Substitutions in a nanobody directed at a Plantibacter HNH endonuclease motif protein

The target was an HNH endonuclease signature motif containing protein from an unclassified Plantibacter, possibly a single domain of it.

Target sequence: TRLFTRGQKLALAERDGGCAWTGCTHPPSFTEAHHITWWSQGGPTNLDNGVLLCPFHHHRIHDDHWTITIQNSVPWFIPPSDIDRHQTPIRGGRIHLAA

Starting nanobody, numbered sequentially along the chain: QVQLQESGGGLVQAGGSLRLSCAASGNTFSIIYYGWYRQAPGKEREFVAGIFSNGTPYYADSVKGRFTISRDNAKNTVYLQMNSLKPEDTAVYYCAVITEGGSRGRPGRDYWGQGTQVTVSS

In silico complex, binder last:
């Protein structure tokens, strides 16, 4: 199916802790579940192809052409070269360990 | 705690091919990302290609379609197949890795190789 189920959204909330963008504090209730590879391009609806993003970071990621990948249940963000010419992957997801 | 050894560089004519290798040793279970970077004389180091532990590759626009990154998990080695080489590809090529985390399970520690020279003559 195209849409994430309620159970999938809950699993994403547990994995990501809210908006997955590095340093973002928006809780899951302020986010939507997004396909990393678009459904129209054959992207499956599963946890390895899903990520929680608040509207602001969803917009920024798409407008600036960031790439997202899930590695060992951790979302990573790859900047485009015009933002970081080294395109160093940045760890996202749950970050509340220091608080 | 990761050591990297690049190989496969050399001199090649424009239009030719080379295959670079980067062998990782030490605490290789923590590696989540291999990257290839290059630095030409008088320029800053730039990204070329990267590959995540799940095999997902990523390429700089300047090499897309000409270079292919791959990995052999059993050998802890990443390869960069460089085809249709141009004089502009002349540089020292570096392998780098990102680990999940040093001693604490958090990603963010990077390790770099010493580099291998690639020279493409016209």
């Amino acid at each position: 199916t195209r849409l994430f189920t309620r159970g999938q959204k809950l699993a994403l909330a547990e994995r990501d802790g809210g908006c997955a963008w590095t340093g973002c504090t928006h809780p899951p209730s302020f986010t939507e579940a997004h396909h990393i590879t678009w459904w129209s391009q054959g992207g499956p609806t599963n946890l390895d192809n899903g990520v929680l993003l608040c509207p602001f970071h969803h917009h920024r990621i798409h407008d600036d052409h960031w790439t997202i990948t899930i590695q060992n249940s951790v979302p990573w963000f790859i900047p485009p070269s015009d933002i970081d010419r080294h395109q160093t992957p940045i760890r996202g997801g749950r970050i509340h360990l220091a608080a | 705690q990761v050591q990297l050894q690049e190989s496969g560089g050399g001199l090649v004519q424009a239009g030719g091919s080379l295959r670079l290798s980067c062998a990782a040793s030490g605490n290789t279970f923590s590696i989540i990302y291999y990257g290839w970077y290059r630095q030409a004389p008088g320029k800053e180091r730039e990204f070329v290609a990267g590959i995540f532990s799940n095999g997902t590759p990523y390429y700089a626009d300047s090499v897309k379609g000409r270079f292919t990154i791959s990995r052999d998990n059993a050998k802890n080695t990443v390869y960069l197949q460089m085809n249709s080489l141009k004089p502009e590809d002349t540089a020292v090529y570096y392998c780098a890795v990102i680990t999940e985390g040093g001693s604490r399970g958090r990603p963010g520690r990077d390790y770099w190789g010493q580099g291998t020279q690639v020279t493409v003559s016209s």

All structures and changes in binding were predicted computationally, and none was confirmed by measurement.

When Phe52Leu was made in the starting nanobody, the first working design, predicted binding went down. Phe52, in CDR2, had packed against target residues Thr69, Gln71, Trp76, Ile78 and Pro89. The variant could not be placed reliably on the target, but leucine, though hydrophobic, probably lacked the broad face needed to cover this patch.

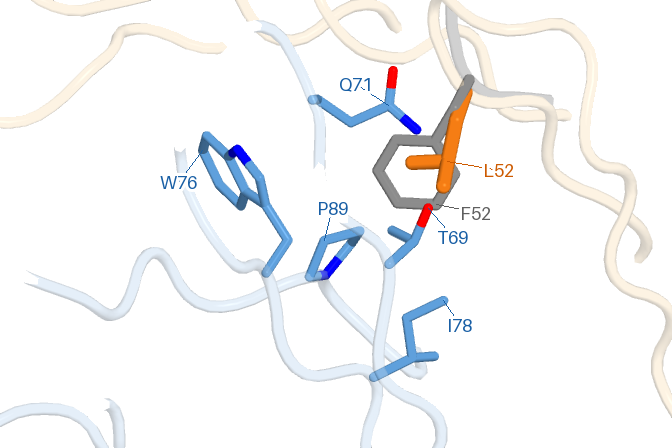
Phe52Leu overlaid on the earlier pose near target Gln71, Trp76 and Pro89, with the old side chain gray, the new one orange and target residues blue. Each close-up shows one of several predicted models, with close polar atoms joined by dashes; the text goes by what most predictions agree on, which may be fewer bonds.

Engineered into the working design, Phe52Pro was predicted to loosen binding. No dependable pose emerged. Proline has little of phenylalanine's reach and removes a backbone NH, so it may have both uncovered the patch and distorted CDR2.

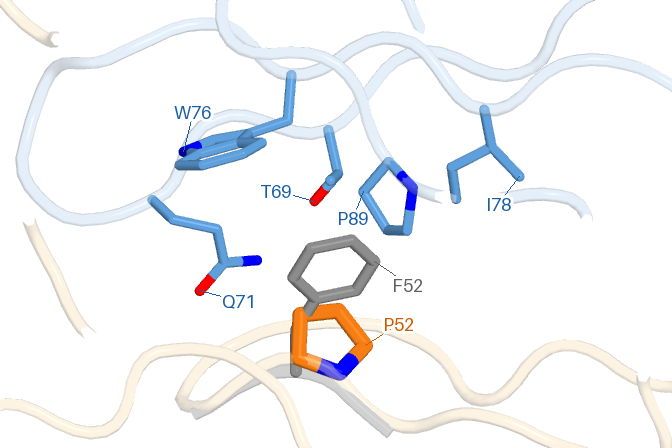
Phe52Pro overlaid on the earlier pose, with target Thr69, Gln71, Trp76, Ile78 and Pro89.

Incorporating Ser53Leu was expected to leave affinity about the same. This CDR2 serine had hydrogen-bonded to target Gln71, whereas leucine only grazed Gln71 and Asn72. Meanwhile, binder Arg104 gained a hydrogen bond to the backbone of target Cys24. The serine's bond was apparently dispensable or offset, and the substitution was not kept.

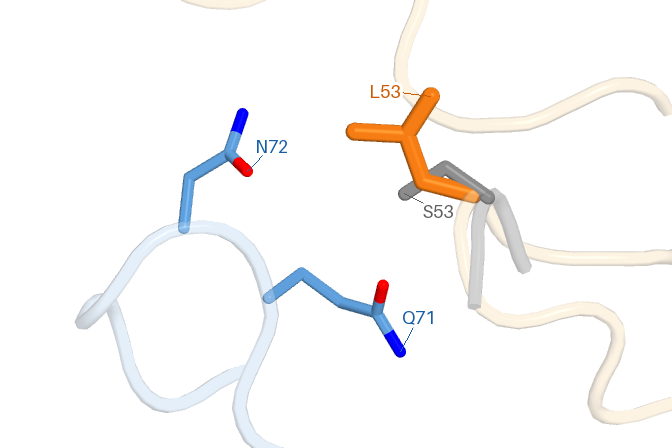
Ser53Leu beside target Gln71 and Asn72.

Relative to the working design, Tyr58Arg made the modelled interaction weaker. Tyr58, in CDR2, had rested on target Thr67 and Ile78. The variant's placement was uncertain, but a flexible, charged side chain was plausibly a poor replacement for a ring on this uncharged surface.

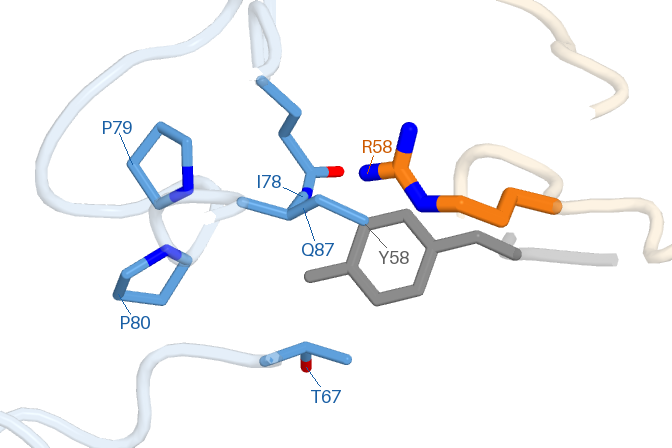
Tyr58Arg with nearby target residues, including Thr67, Ile78 and Gln87.

Carrying Asn54Tyr, the binder formed a weaker predicted interaction than the working design. Asn54, in CDR2, had made two hydrogen bonds with target Gln71, one involving backbone. No reliable pose was obtained, and tyrosine may have been too bulky for such close polar pairing.

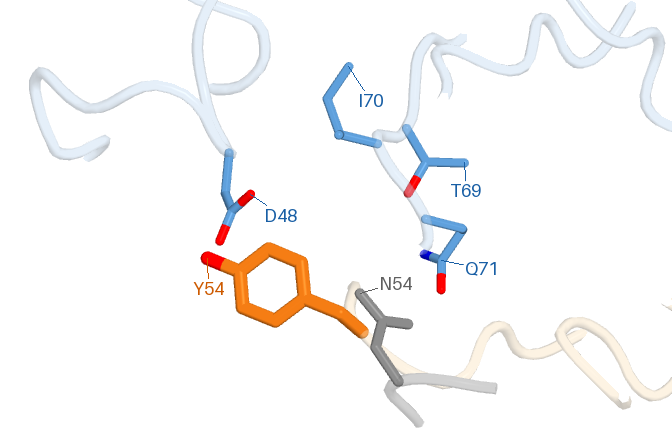
Asn54Tyr near target Thr69, Ile70 and Gln71.

In the presence of Ile98Met, computed binding appeared diminished. Ile98, in CDR3, had packed against target Trp76 and Pro89. The variant had no well-defined pose. Methionine is also hydrophobic, so the loss may have reflected the exchange of a compact, branched shape for a longer, more mobile one.

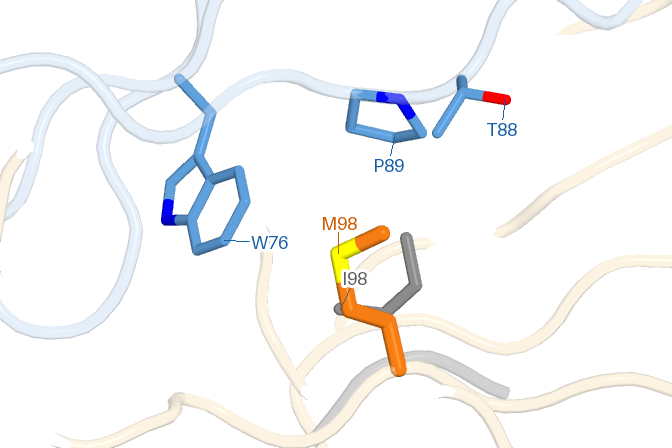
Ile98Met near target Trp76, Thr88 and Pro89.

When Ile32Thr/Phe52Tyr/Tyr58Gln was introduced, predicted binding fell. Ile32, in CDR1, had lain against target Trp76, beside the surfaces covered by the two CDR2 rings. Each substitution made a packing residue more polar, which may have been costly. With three changes and no trustworthy pose, no single cause could be assigned.

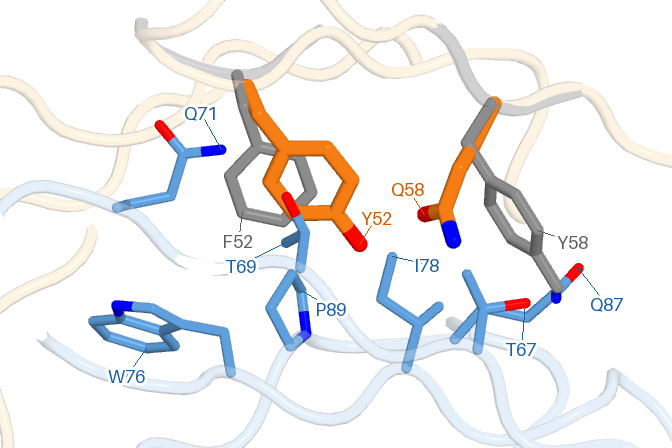
Phe52Tyr and Tyr58Gln overlaid on the earlier pose near target Thr67, Trp76 and Ile78.

Built into the working design, Phe52Val loosened modelled binding. This variant also failed to settle convincingly on the target. Valine's short side chain probably could not span the surface around target Trp76, reinforcing the idea that hydrophobicity alone was insufficient here.

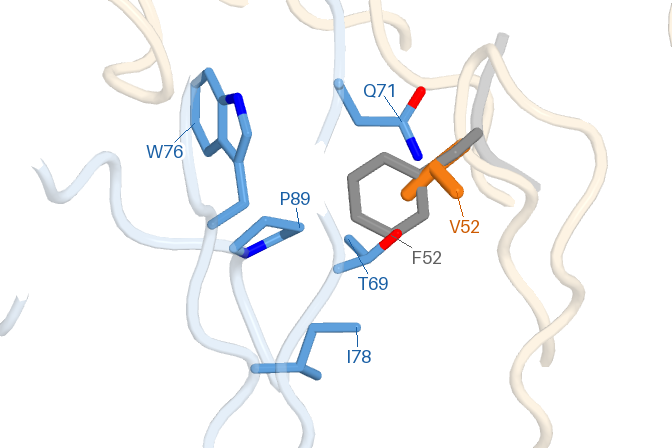
Phe52Val overlaid on the earlier pose near target Gln71, Trp76 and Pro89.

Incorporating Phe52Trp/Arg106Tyr/Pro107Glu was predicted to reduce affinity. Tryptophan enlarged the ring facing the target's Trp76 patch, while the other substitutions changed CDR3 residues that had made no persistent target contact. Together they removed a positive charge, added a negative one and lifted a proline's constraint on the loop. The pose was uncertain and the effects inseparable, so the starting sequence remained the working design.

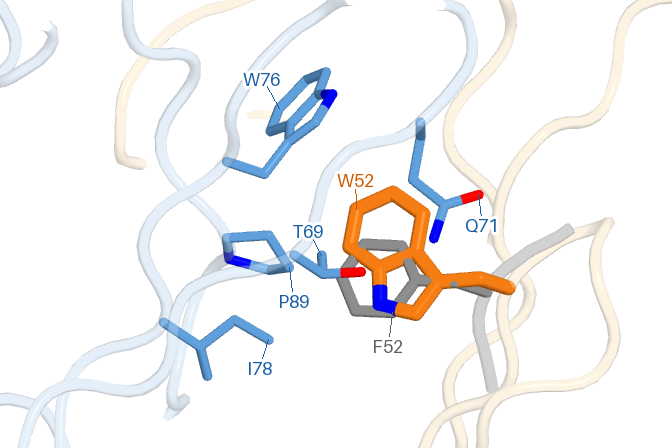
Phe52Trp with target Thr69, Gln71, Trp76, Ile78 and Pro89.

Compared with the working design, Gly105Pro made the predicted interaction stronger. The CDR3 glycine had no lasting contact with the target, and proline only brushed target Ile90. So little contact hardly explained the gain. Replacing the most flexible residue with the most constrained may instead have held the loop in a suitable shape. This variant became the working design.

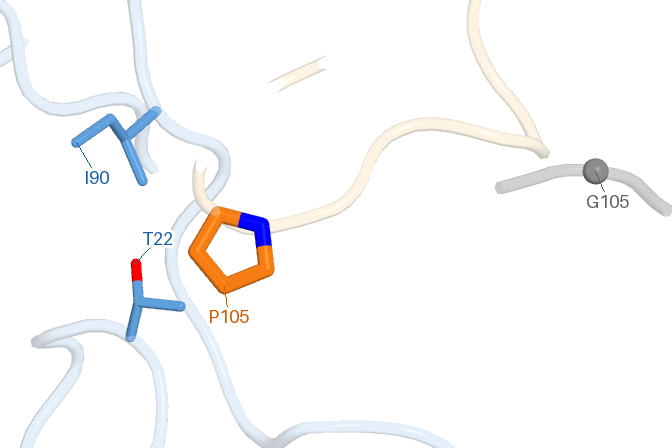
Gly105Pro near target Thr22 and Ile90, with the previous binder overlaid on the new pose.

Carrying Asn54Tyr on this new background, the binder was predicted to interact more weakly than the working design. Here Asn54 had packed against target Gln71 as well as making both hydrogen bonds. Again no reliable pose emerged, suggesting that the large ring fitted poorly with either version of CDR3.

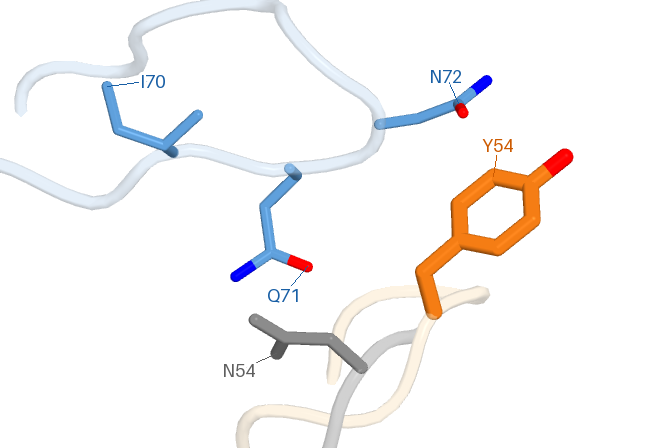
Asn54Tyr near target Ile70, Gln71 and Asn72.

In the presence of Tyr33Asp, predicted binding appeared greatly diminished. Tyr33, in CDR1, had packed on target Pro89, a common pairing of an aromatic face with a proline ring. The variant could not be positioned with confidence. Aspartate presumably lost that packing and brought a charge, costly to bury, toward a nonpolar surface.

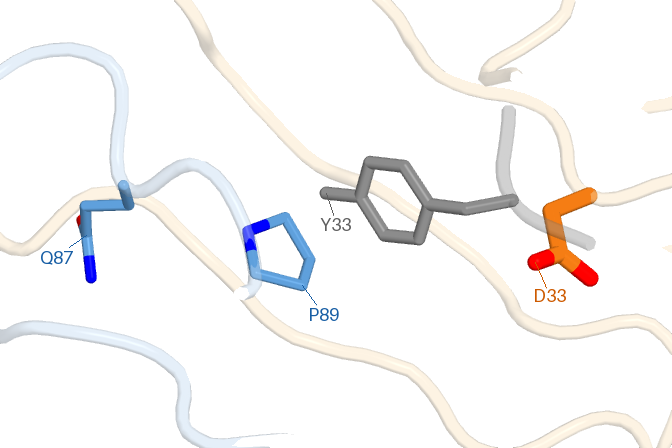
Tyr33Asp near target Gln87 and Pro89.

When Phe52His was made, computed binding dropped sharply. Histidine preserved a flat ring, but the variant had no dependable pose. Its smaller, more polar ring was probably a poor partner for target Trp76, Ile78 and Pro89, so aromatic character alone did not seem to suffice either.

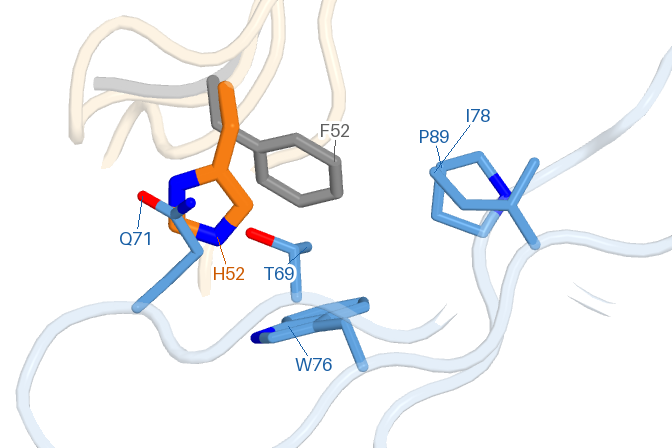
Phe52His overlaid on the earlier pose near target Trp76, Ile78 and Pro89.

Engineered alone into the working design, Phe52Trp was predicted to tighten binding. Tryptophan retained the packing on target Thr69, Gln71, Trp76 and Pro89, though not on Ile78, and the binder shifted. Its framework residue Arg45 gained packing and a hydrogen bond with target His86, and its Tyr58 gained a hydrogen bond to target Thr67, while its Ile98 lost contact with target Trp76. The larger ring may have seated the whole nanobody more favorably, and it was carried forward. The earlier triple variant containing Trp52 had perhaps suffered from its other substitutions or from lacking Pro105.

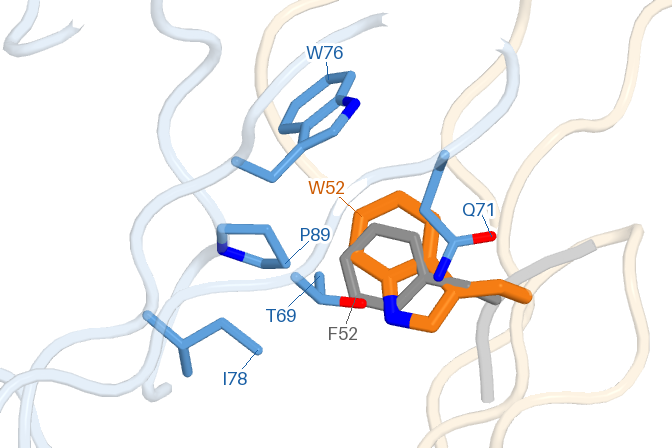
Phe52Trp beside target Thr69, Gln71, Trp76, Ile78 and Pro89.

Incorporating Arg106Tyr did not appreciably alter predicted affinity. Neither side chain made sustained contact with the target, consistent with a tolerant CDR3 position. Binder Ile98 regained its packing on target Trp76 without evident benefit, and the working design was unchanged.

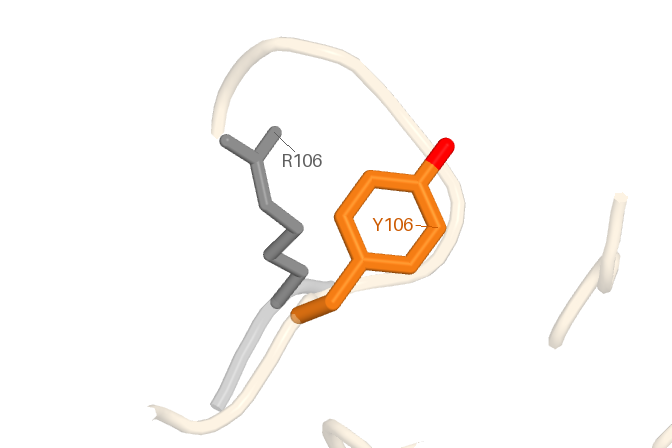
Arg106Tyr, with no target residue close enough to be drawn.

Relative to the working design, Ile32Val/Asn54Thr/Arg106Tyr strengthened the modelled interaction. Valine still packed on target Trp76, threonine preserved a hydrogen bond to target Gln71, and Tyr106 remained without regular contact. Elsewhere, binder Trp112 gained packing on target His86, and binder Tyr58 lost a hydrogen bond to target Gln87. Since Arg106Tyr alone had been neutral, the compact residues at 32 and 54 may have refined the fit, but neither was tested separately and the contacts gave no clear explanation. All three substitutions entered the working design.

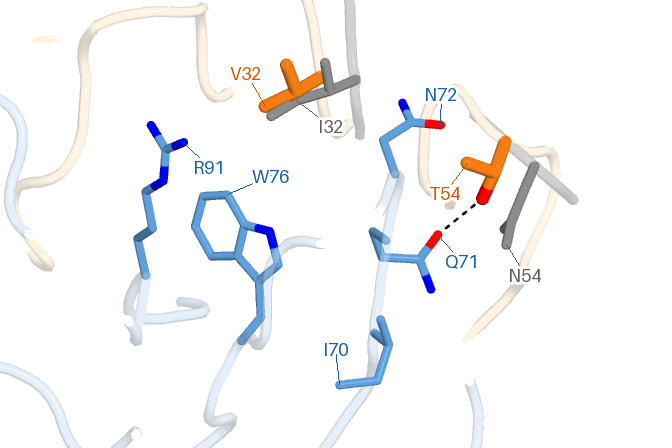
Asn54Thr and Ile32Val with nearby target residues, including Gln71, Asn72 and Trp76.

Carrying Tyr33Gly/Ser53Phe/Ser103Ile, the binder formed a far weaker predicted interaction than the working design. Glycine gave up the packing on target Pro89, and phenylalanine lost the serine's light touch on target Asn72. In CDR3, Ile103 made a new contact with target Thr88. The pose shifted, costing binder Glu44 its packing on target Arg85, and binder Arg45 and Tyr58 their hydrogen bonds to target His86 and Thr67, respectively. Removal of the Tyr33 ring was a plausible cause, given the aspartate result, but was not isolated here.

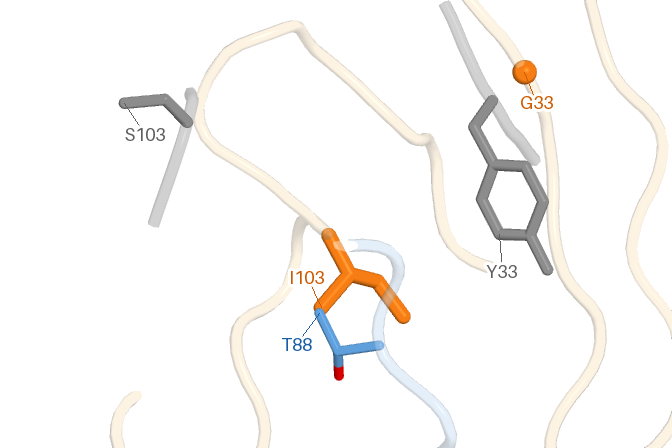
Ser103Ile and Tyr33Gly with target Thr88, the previous binder overlaid on the new pose.

In the presence of Thr54Gly/Tyr58Arg/Pro105Gly, computed binding appeared much diminished, and no reliable pose was found. The variant removed the threonine that hydrogen-bonded to target Gln71, the tyrosine that engaged target Thr67 and Ile78, and the proline beside target Ile90. Earlier single substitutions had favored both Tyr58 over arginine and Pro105 over glycine, so several losses may have combined.

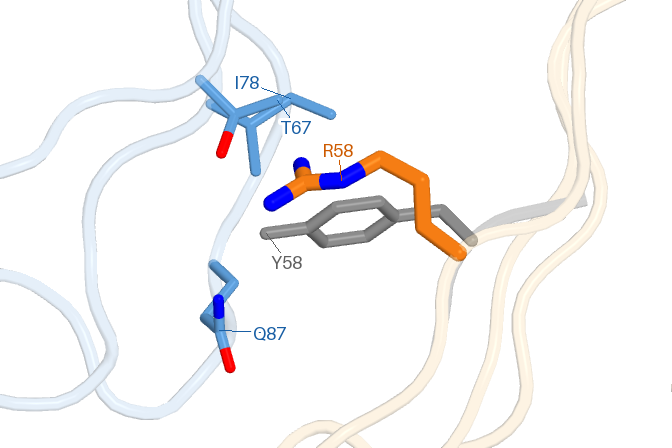
Tyr58Arg overlaid on the earlier pose near target Thr67, Ile78 and Gln87.

The best design overall therefore carried Ile32Val/Phe52Trp/Asn54Thr/Gly105Pro/Arg106Tyr. It was predicted to bind far better than the starting nanobody, although its interface was modelled with only moderate confidence.

Final sequence: QVQLQESGGGLVQAGGSLRLSCAASGNTFSIVYYGWYRQAPGKEREFVAGIWSTGTPYYADSVKGRFTISRDNAKNTVYLQMNSLKPEDTAVYYCAVITEGGSRPYPGRDYWGQGTQVTVSS

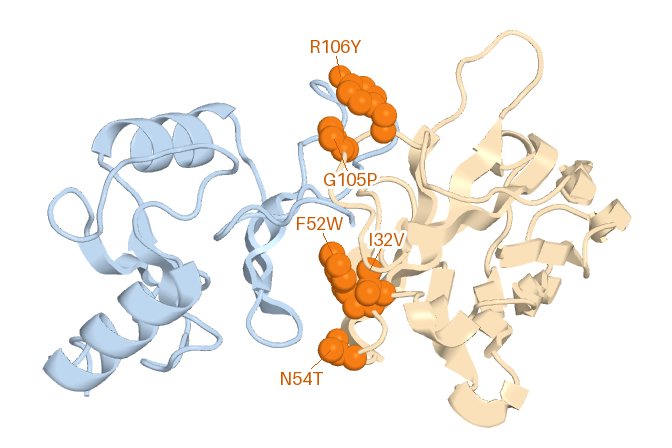
The whole complex, with the target pale blue, the binder pale orange and side chains that differ from the start shown as orange spheres.

The predictions favored covering the target's Trp76 and Pro89 patch with a large, mostly nonpolar aromatic residue at binder position 52, preferably tryptophan. Around it, they favored Tyr33 and Ile98 against target Pro89, a branched hydrophobic residue at 32 against target Trp76, and Tyr58 across target Thr67 and Ile78. Target Gln71 was best served by a small hydrogen-bonding residue at 54. Proline was preferred to glycine at 105, possibly for loop shape, while positions 53 and 106 each tolerated a single substitution.

The modelled interface also drew on the nanobody framework. Glu44 and Glu46 formed salt bridges with target Arg85, and Tyr37, Arg45, Phe47 and Trp112 gathered around target His86, although these positions were never varied. The predictions argued against smaller side chains at 52, aspartate at 33, arginine at 58, a bulky ring at 54 and methionine at 98.